User: The target is a putative NADPH-quinone reductase (modulator of drug activity B) from Facklamia: MRVISYIAHDHLANSSSQQFLLASGKALTAIDYVDLTSEWHEKGSFKSSEELARLANYDRILFQFPLYWYQAPAILKIWMDQVFDDQLNIKQTQKILREKEFGIVLTVGSKRESFQPGERVGVTLSELLSPYYAWSNYFAMKYLPPFVISQFHYLTEAEKNNLLIDYVTYIKMGRINSLEDKVRVLLDELNRLELNLDPIDQLVFDQFIQKINEQADELKELKFLDEE

The starting design is a 91-residue minibinder: MKKRRRKKKKAVQVRLLLKLIVLLLFLILYAKARKGDDDDDDDDDDDDDKWAREKLREIIELMEIFLHDDSEDVVERADEIFEEFLERFRR

The predicted pose of the binder on its target:
Amino acid sequence: MRVISYIAHDHLANSSSQQFLLASGKALTAIDYVDLTSEWHEKGSFKSSEELARLANYDRILFQFPLYWYQAPAILKIWMDQVFDDQLNIKQTQKILREKEFGIVLTVGSKRESFQPGERVGVTLSELLSPYYAWSNYFAMKYLPPFVISQFHYLTEAEKNNLLIDYVTYIKMGRINSLEDKVRVLLDELNRLELNLDPIDQLVFDQFIQKINEQADELKELKFLDEE
Amino acid sequence: MKKRRRKKKKAVQVRLLLKLIVLLLFLILYAKARKGDDDDDDDDDDDDDKWAREKLREIIELMEIFLHDDSEDVVERADEIFEEFLERFRR
């Protein structure tokens, strides 16, 4: 599974939430990131043939951005308009994108509850993201549940650690609603690392890892018994 | 009734263990990132390596505590232990 994220942010270096996500994804996954604003400043345009060739190498494509005025920052629209030029490349684009997974990593400044009828914003996030769902359907892509980060600046350190786990799991699995997936993602990363523990500590660590696997299996069995 | 209380205790315990695993990954990745620009001008005393080994040791000790103990007292203390660890993790 190869994953790429297109980041749309006018000042990426100044965004604490985007920098947290970048550090987390780079440290714990093989995800590739594209800073659309930086590439725009360097190249002056997005060349459809080059962008499509890049997309062809990935199985999961993420758009990652803050919600500015209930939409993505303008650079994402510029990239989409230049890459997906209906007159020149539509058949090639359809071949490249078909069956690829597509997801959105969204940061919002408001509480999740604000995005409901009758609340302060009054429209749902699904409504605001519907143009991207339509775009993915046109190309026969598999639309993933959006990954939403609410009010990052108010998160505690414990909540940021949970966000880290969730974001890495989303990158690797395309979903975050399974505790078993989260455990597996973290254990796979731990198995790739050589910790160089002394023999006694290594034994404790190995027993702990085995215990986590046993607990995850037990929790799955209990979940089945609790369902009525 | 006892089955639901045990299920709640196990769910909290597993979430705490996931937090400890994530903190271990942070320590490993932090230590590895510092290795990328190493040279021999240090005084044979690498404070970042010592700090990382010390934090790893603390995580192993926490793992041992939770490995064999599922009492309600340990489960109730889990959030306190985790918050204390986070404060020490920040230096």

Where do they meet?

Advisor: The binder's first two helices lie against a largely helical, hydrophobic target surface that includes Leu164, Leu190 and Phe208, with Glu218 and Asp226 at one end. All structures and binding outcomes here are computed, not measured.

User: Each variant is compared with the incumbent, the best design so far. Does the binder gain or lose affinity with L23Q, L25N and L29Y?

Advisor: It loses predicted affinity. In the first helix, Leu25 rests on the target's Leu28 and Leu190, Leu29 touches the target's Ala27, and Leu23 has no consistent partner. The variant cannot be placed reliably. Polar Asn25 may suit those leucines poorly, but the mutations aren't separated.

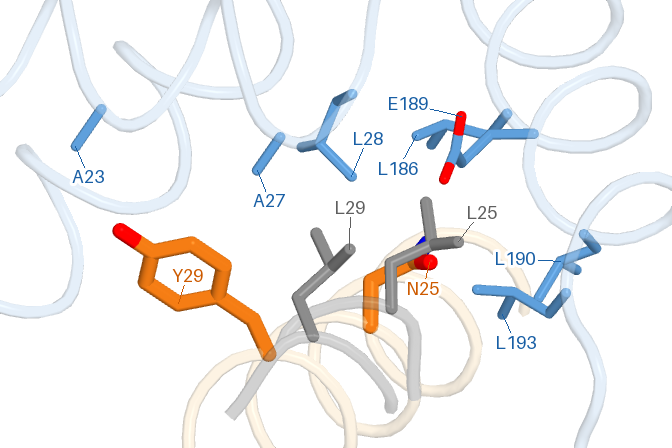
L25N and L29Y near target Ala27, Leu28 and Leu190, with old side chains gray, new ones orange and target residues blue. Only one of the repeated predictions is pictured each time, with dashes for its possible hydrogen bonds; the text goes by what most predictions agree on, which may be fewer bonds.

User: Does F26N make a better or worse binder?

Advisor: A far worse one, by prediction. Phe26 lies against the target's Leu164, and with asparagine no dependable pose emerges. A small amide probably cannot replace the ring's hydrophobic surface.

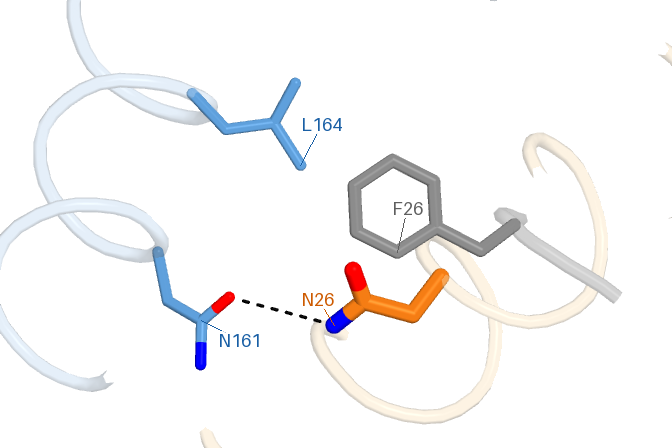
F26N beside target Asn161 and Leu164.

User: What happens to binding with V22L and L29A?

Advisor: Predicted binding decreases. Val22 meets the target's Leu164, Ile165 and Leu186, whereas Leu22 keeps only Leu164. Ala29 still touches the target's Ala27. Valine may fit this pose better, though the shortened residue 29 could also contribute.

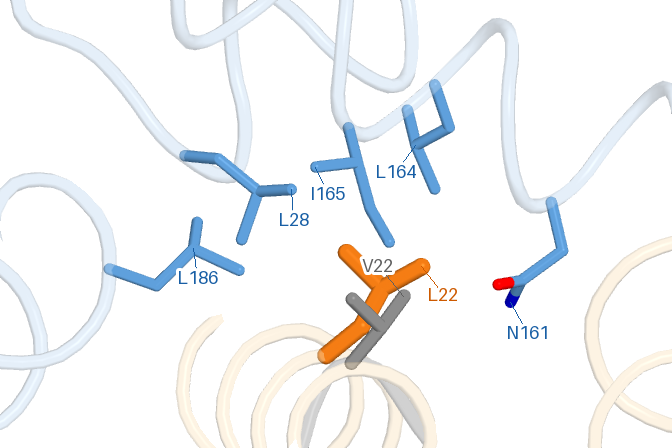
V22L among target Leu164, Ile165 and Leu186.

User: Do K10L and V14I weaken binding?

Advisor: No, they are predicted to strengthen it, and this variant becomes the incumbent. Leu10 gives up lysine's salt bridge to the target's Glu218 and packs against Gln215, Glu218 and Leu219, while the binder's Arg6 picks up the bridge. Ile14 adds the target's Gln215 to valine's partners, Leu179 and Leu219. The pair plausibly buries more nonpolar surface.

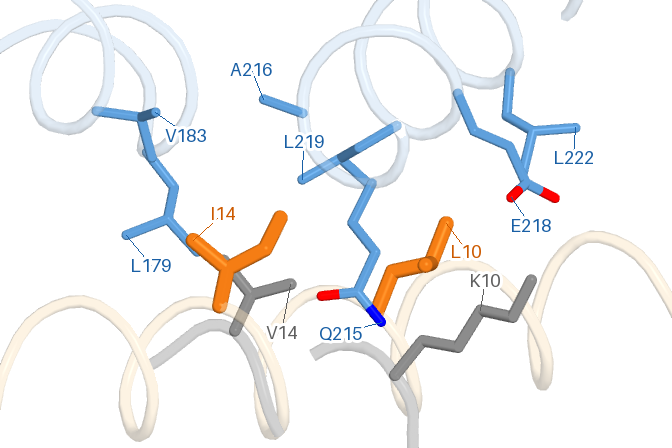
K10L and V14I near target Leu179, Gln215, Glu218 and Leu219.

User: Are I21A, V22L and E83M an improvement?

Advisor: No, modelled binding is comparable, so the incumbent stays. The binder docks differently: residue 21 leaves the target's Leu187, Phe208 and Ile212 for Asn161, and residue 22 moves from the Leu164 area to Phe208. In the third helix, Met83 removes a like-charge pairing with the target's Glu157. The changed pose obscures each mutation's effect.

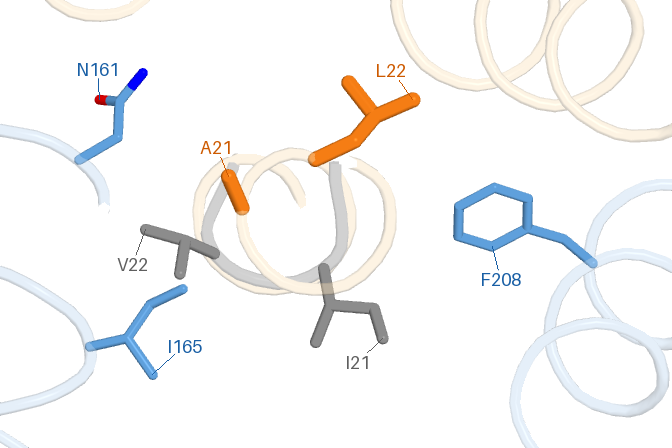
I21A and V22L near target Asn161, Ile165 and Phe208, with the old binder laid onto the new pose.

User: Is affinity gained or lost with R6F and R57Y?

Advisor: It is predicted to be lost. Phe6 still touches the target's Glu218 and Leu222 but cannot form arginine's salt bridge. In the second helix, Arg57 has no steady partner in this incumbent, and Tyr57 only grazes the target's Asp201. Either mutation could be responsible.

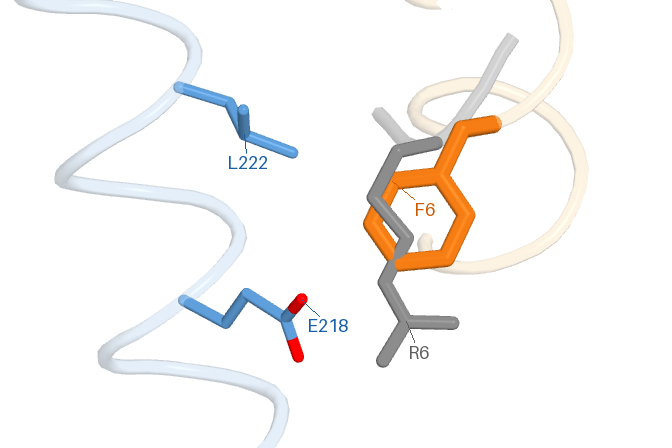
R6F beside target Glu218 and Leu222.

User: Do L25M and M63G give a better or worse binder?

Advisor: A much worse one in the prediction. Met25 keeps leucine's target partners, Leu28, Glu189 and Leu190, and adds Leu193. Met63 covers the target's Phe205 and Phe208, while Gly63 scarcely reaches Phe208. Glycine is the likelier cause, since it removes packing and tends to destabilize helices, but it isn't tested alone.

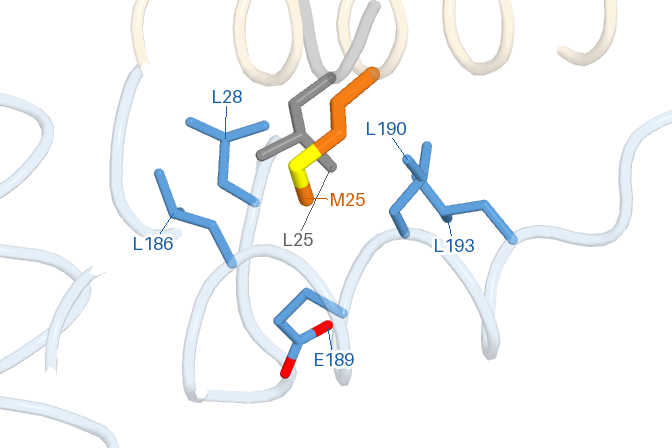
L25M among target Leu28, Glu189, Leu190 and Leu193.

User: What does L17K do to binding?

Advisor: Predicted binding increases, making this the incumbent. Lys17 retains leucine's contacts with the target's Phe208 and Ile212, adds Lys211 and hydrogen-bonds to Gln215. Its hydrocarbon stem apparently does leucine's job while its amine reaches a polar partner.

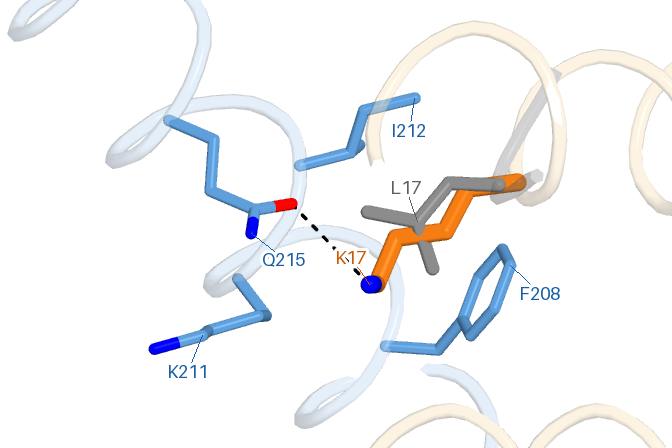
L17K beside target Phe208, Lys211, Ile212 and Gln215.

User: Is the binder weaker with R15Q and E64D?

Advisor: Not weaker, just equivalent as modelled, and neither mutation is kept. Residue 15 still touches the target's Leu179, and residue 64 its Val204. Neither original side chain forms a salt bridge with the target, which may explain the tolerance.

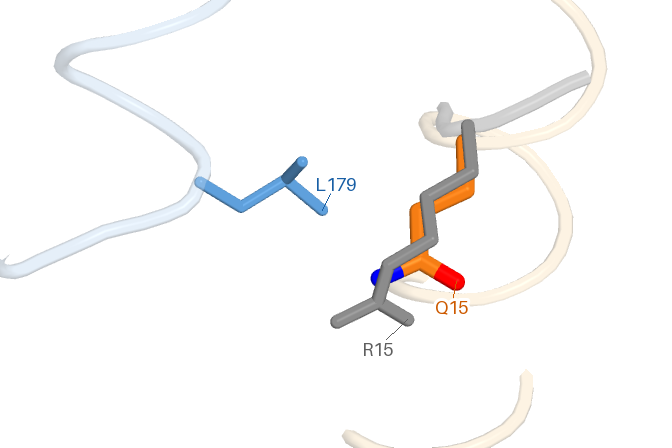
R15Q beside target Leu179.

User: Does I14K improve binding?

Advisor: No, predicted binding is neither better nor worse, and Ile14 stays. Isoleucine sits among the target's Leu179, Ile212, Gln215 and Leu219, whereas Lys14 has no stable contact and the binder adopts another pose. The tie therefore doesn't show that lysine fits the original site.

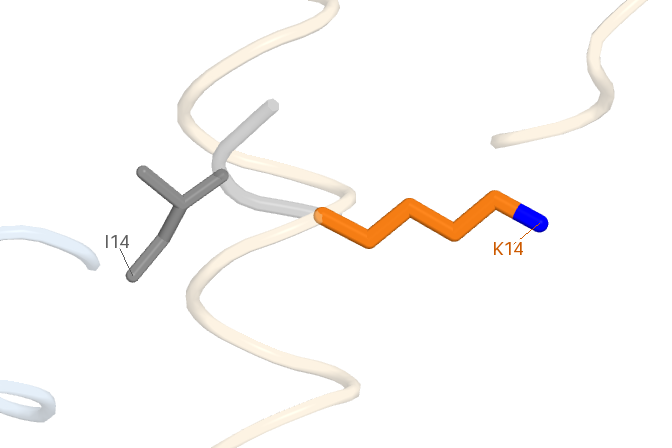
I14K, with the old binder laid onto the new pose and no target residue close enough to draw.

User: Do R6I, L20F and L24A gain or lose affinity?

Advisor: They gain predicted affinity, and all are carried forward. Ile6 keeps the target's Leu222 but drops the Glu218 bridge. Phe20, like the leucine before it, meets the target's Phe208. Ala24 retains the target's Phe205 while losing Leu190 and Leu195. Aromatic packing or relieved crowding might help, but the contacts don't clearly explain the gain.

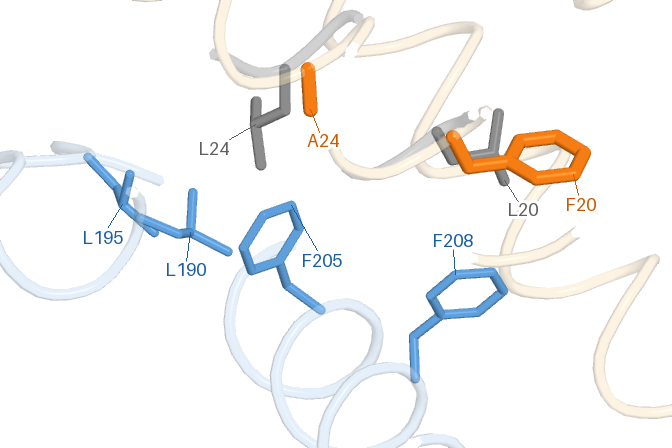
L20F and L24A near target Leu190, Leu195, Phe205 and Phe208.

User: Is the binder better or worse with L25A, L67N and E83D?

Advisor: Far worse, as computed, and its pose shifts. Ala25 loses the target's Leu28, Glu189 and Leu190. Leu67 lies against the target's Gln207, Phe208 and Lys211; Asn67 packs only against Gln207, though it hydrogen-bonds to Phe208's backbone. Asp83 loses touch with the target's Glu157. Stripping hydrophobic bulk from two helices probably dominates.

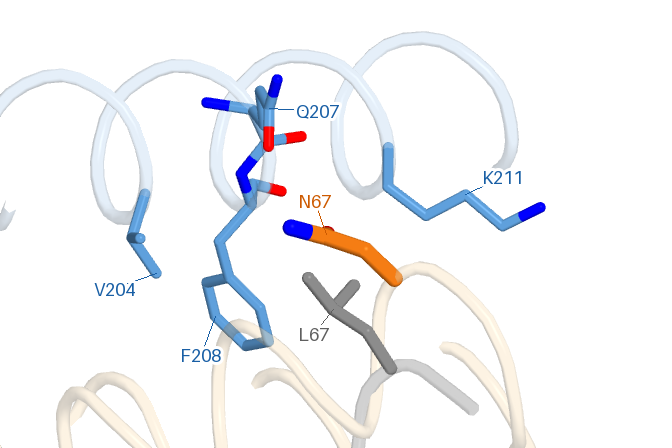
L67N near target Gln207, Phe208 and Lys211.

User: What happens with I14L and L29G?

Advisor: Predicted binding stays put, as does the incumbent. Leu14 adds the target's Val183 and Ile212 to Leu179, Gln215 and Ala216. Gly29 loses the target's Leu193 and only brushes Ala27. The effects may cancel, or both may be small.

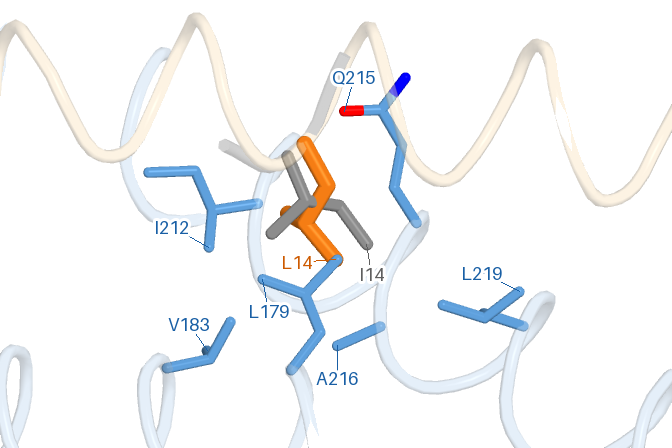
I14L among target Leu179, Val183, Ile212, Gln215 and Ala216.

User: Does L18D weaken binding?

Advisor: Yes, the predicted loss is large. Leu18 nestles against the target's Lys182, Val183 and Leu186. Asp18 holds no lasting contact, and the binder docks differently. Burying a carboxylate against valine and leucine is probably too costly, even with a lysine nearby.

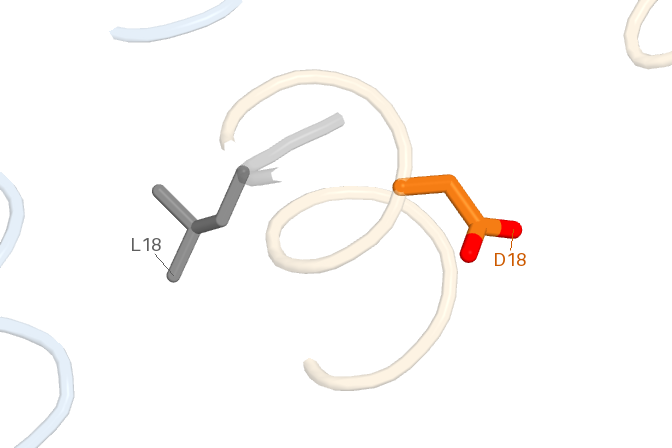
L18D, with the old binder laid onto the new pose and no target residue within drawing range.

User: Are L10R, E64L and R90L an improvement?

Advisor: No, a predicted regression. Arg10 forms a salt bridge with the target's Glu218 but gives up leucine's packing on Gln215, Glu218 and Leu219. Leu64 keeps the target's Val204, and Leu90 newly reaches its Gln19 and Phe20. Together with the K10L variant, this suggests packing matters more than charge at position 10, though neither comparison isolates it.

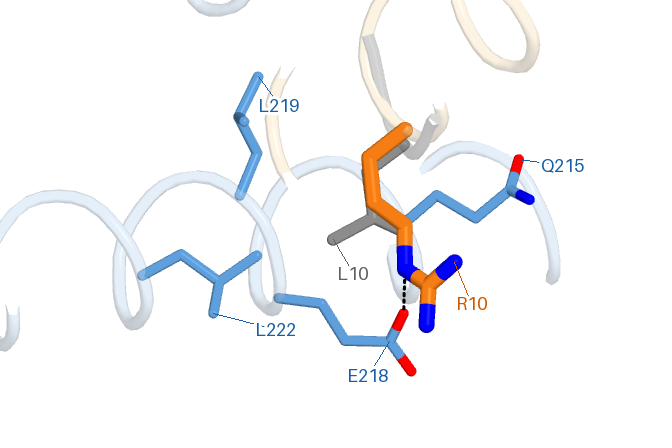
L10R near target Gln215, Glu218 and Leu219.

User: Which design is best overall?

Advisor: The one carrying R6I, K10L, V14I, L17K, L20F and L24A. It has a confidently modelled interface and is predicted to bind far better than the start: MKKRRIKKKLAVQIRLKLKFIVLALFLILYAKARKGDDDDDDDDDDDDDKWAREKLREIIELMEIFLHDDSEDVVERADEIFEEFLERFRR

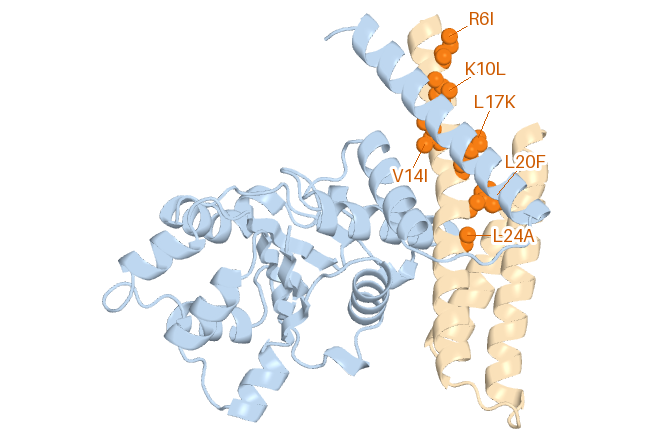
The final complex, target pale blue and binder pale orange, with side chains that differ from the start as orange spheres.

User: What does this target want from a binder?

Advisor: The predictions favor a hydrophobic face along the binder's first helix. Single mutations give the clearest evidence: Leu18 against the target's Val183 and Leu186, Phe26 against its Leu164, and Lys17, whose stem packs on its Phe208 and Ile212 while the tip reaches Gln215.

Combined mutations suggest leucine at 10 and 25, isoleucine or leucine at 14, and valine at 22 in this pose, with Ile6, Phe20 and Ala24 favored as a set. On the second helix, they point to large nonpolar side chains such as Met63 and Leu67 over the target's Phe208.

The predictions argue against short polar or charged residues at 18 and 26, probably against shrinking 25, 63 or 67, and against trading Leu10's packing for a salt bridge.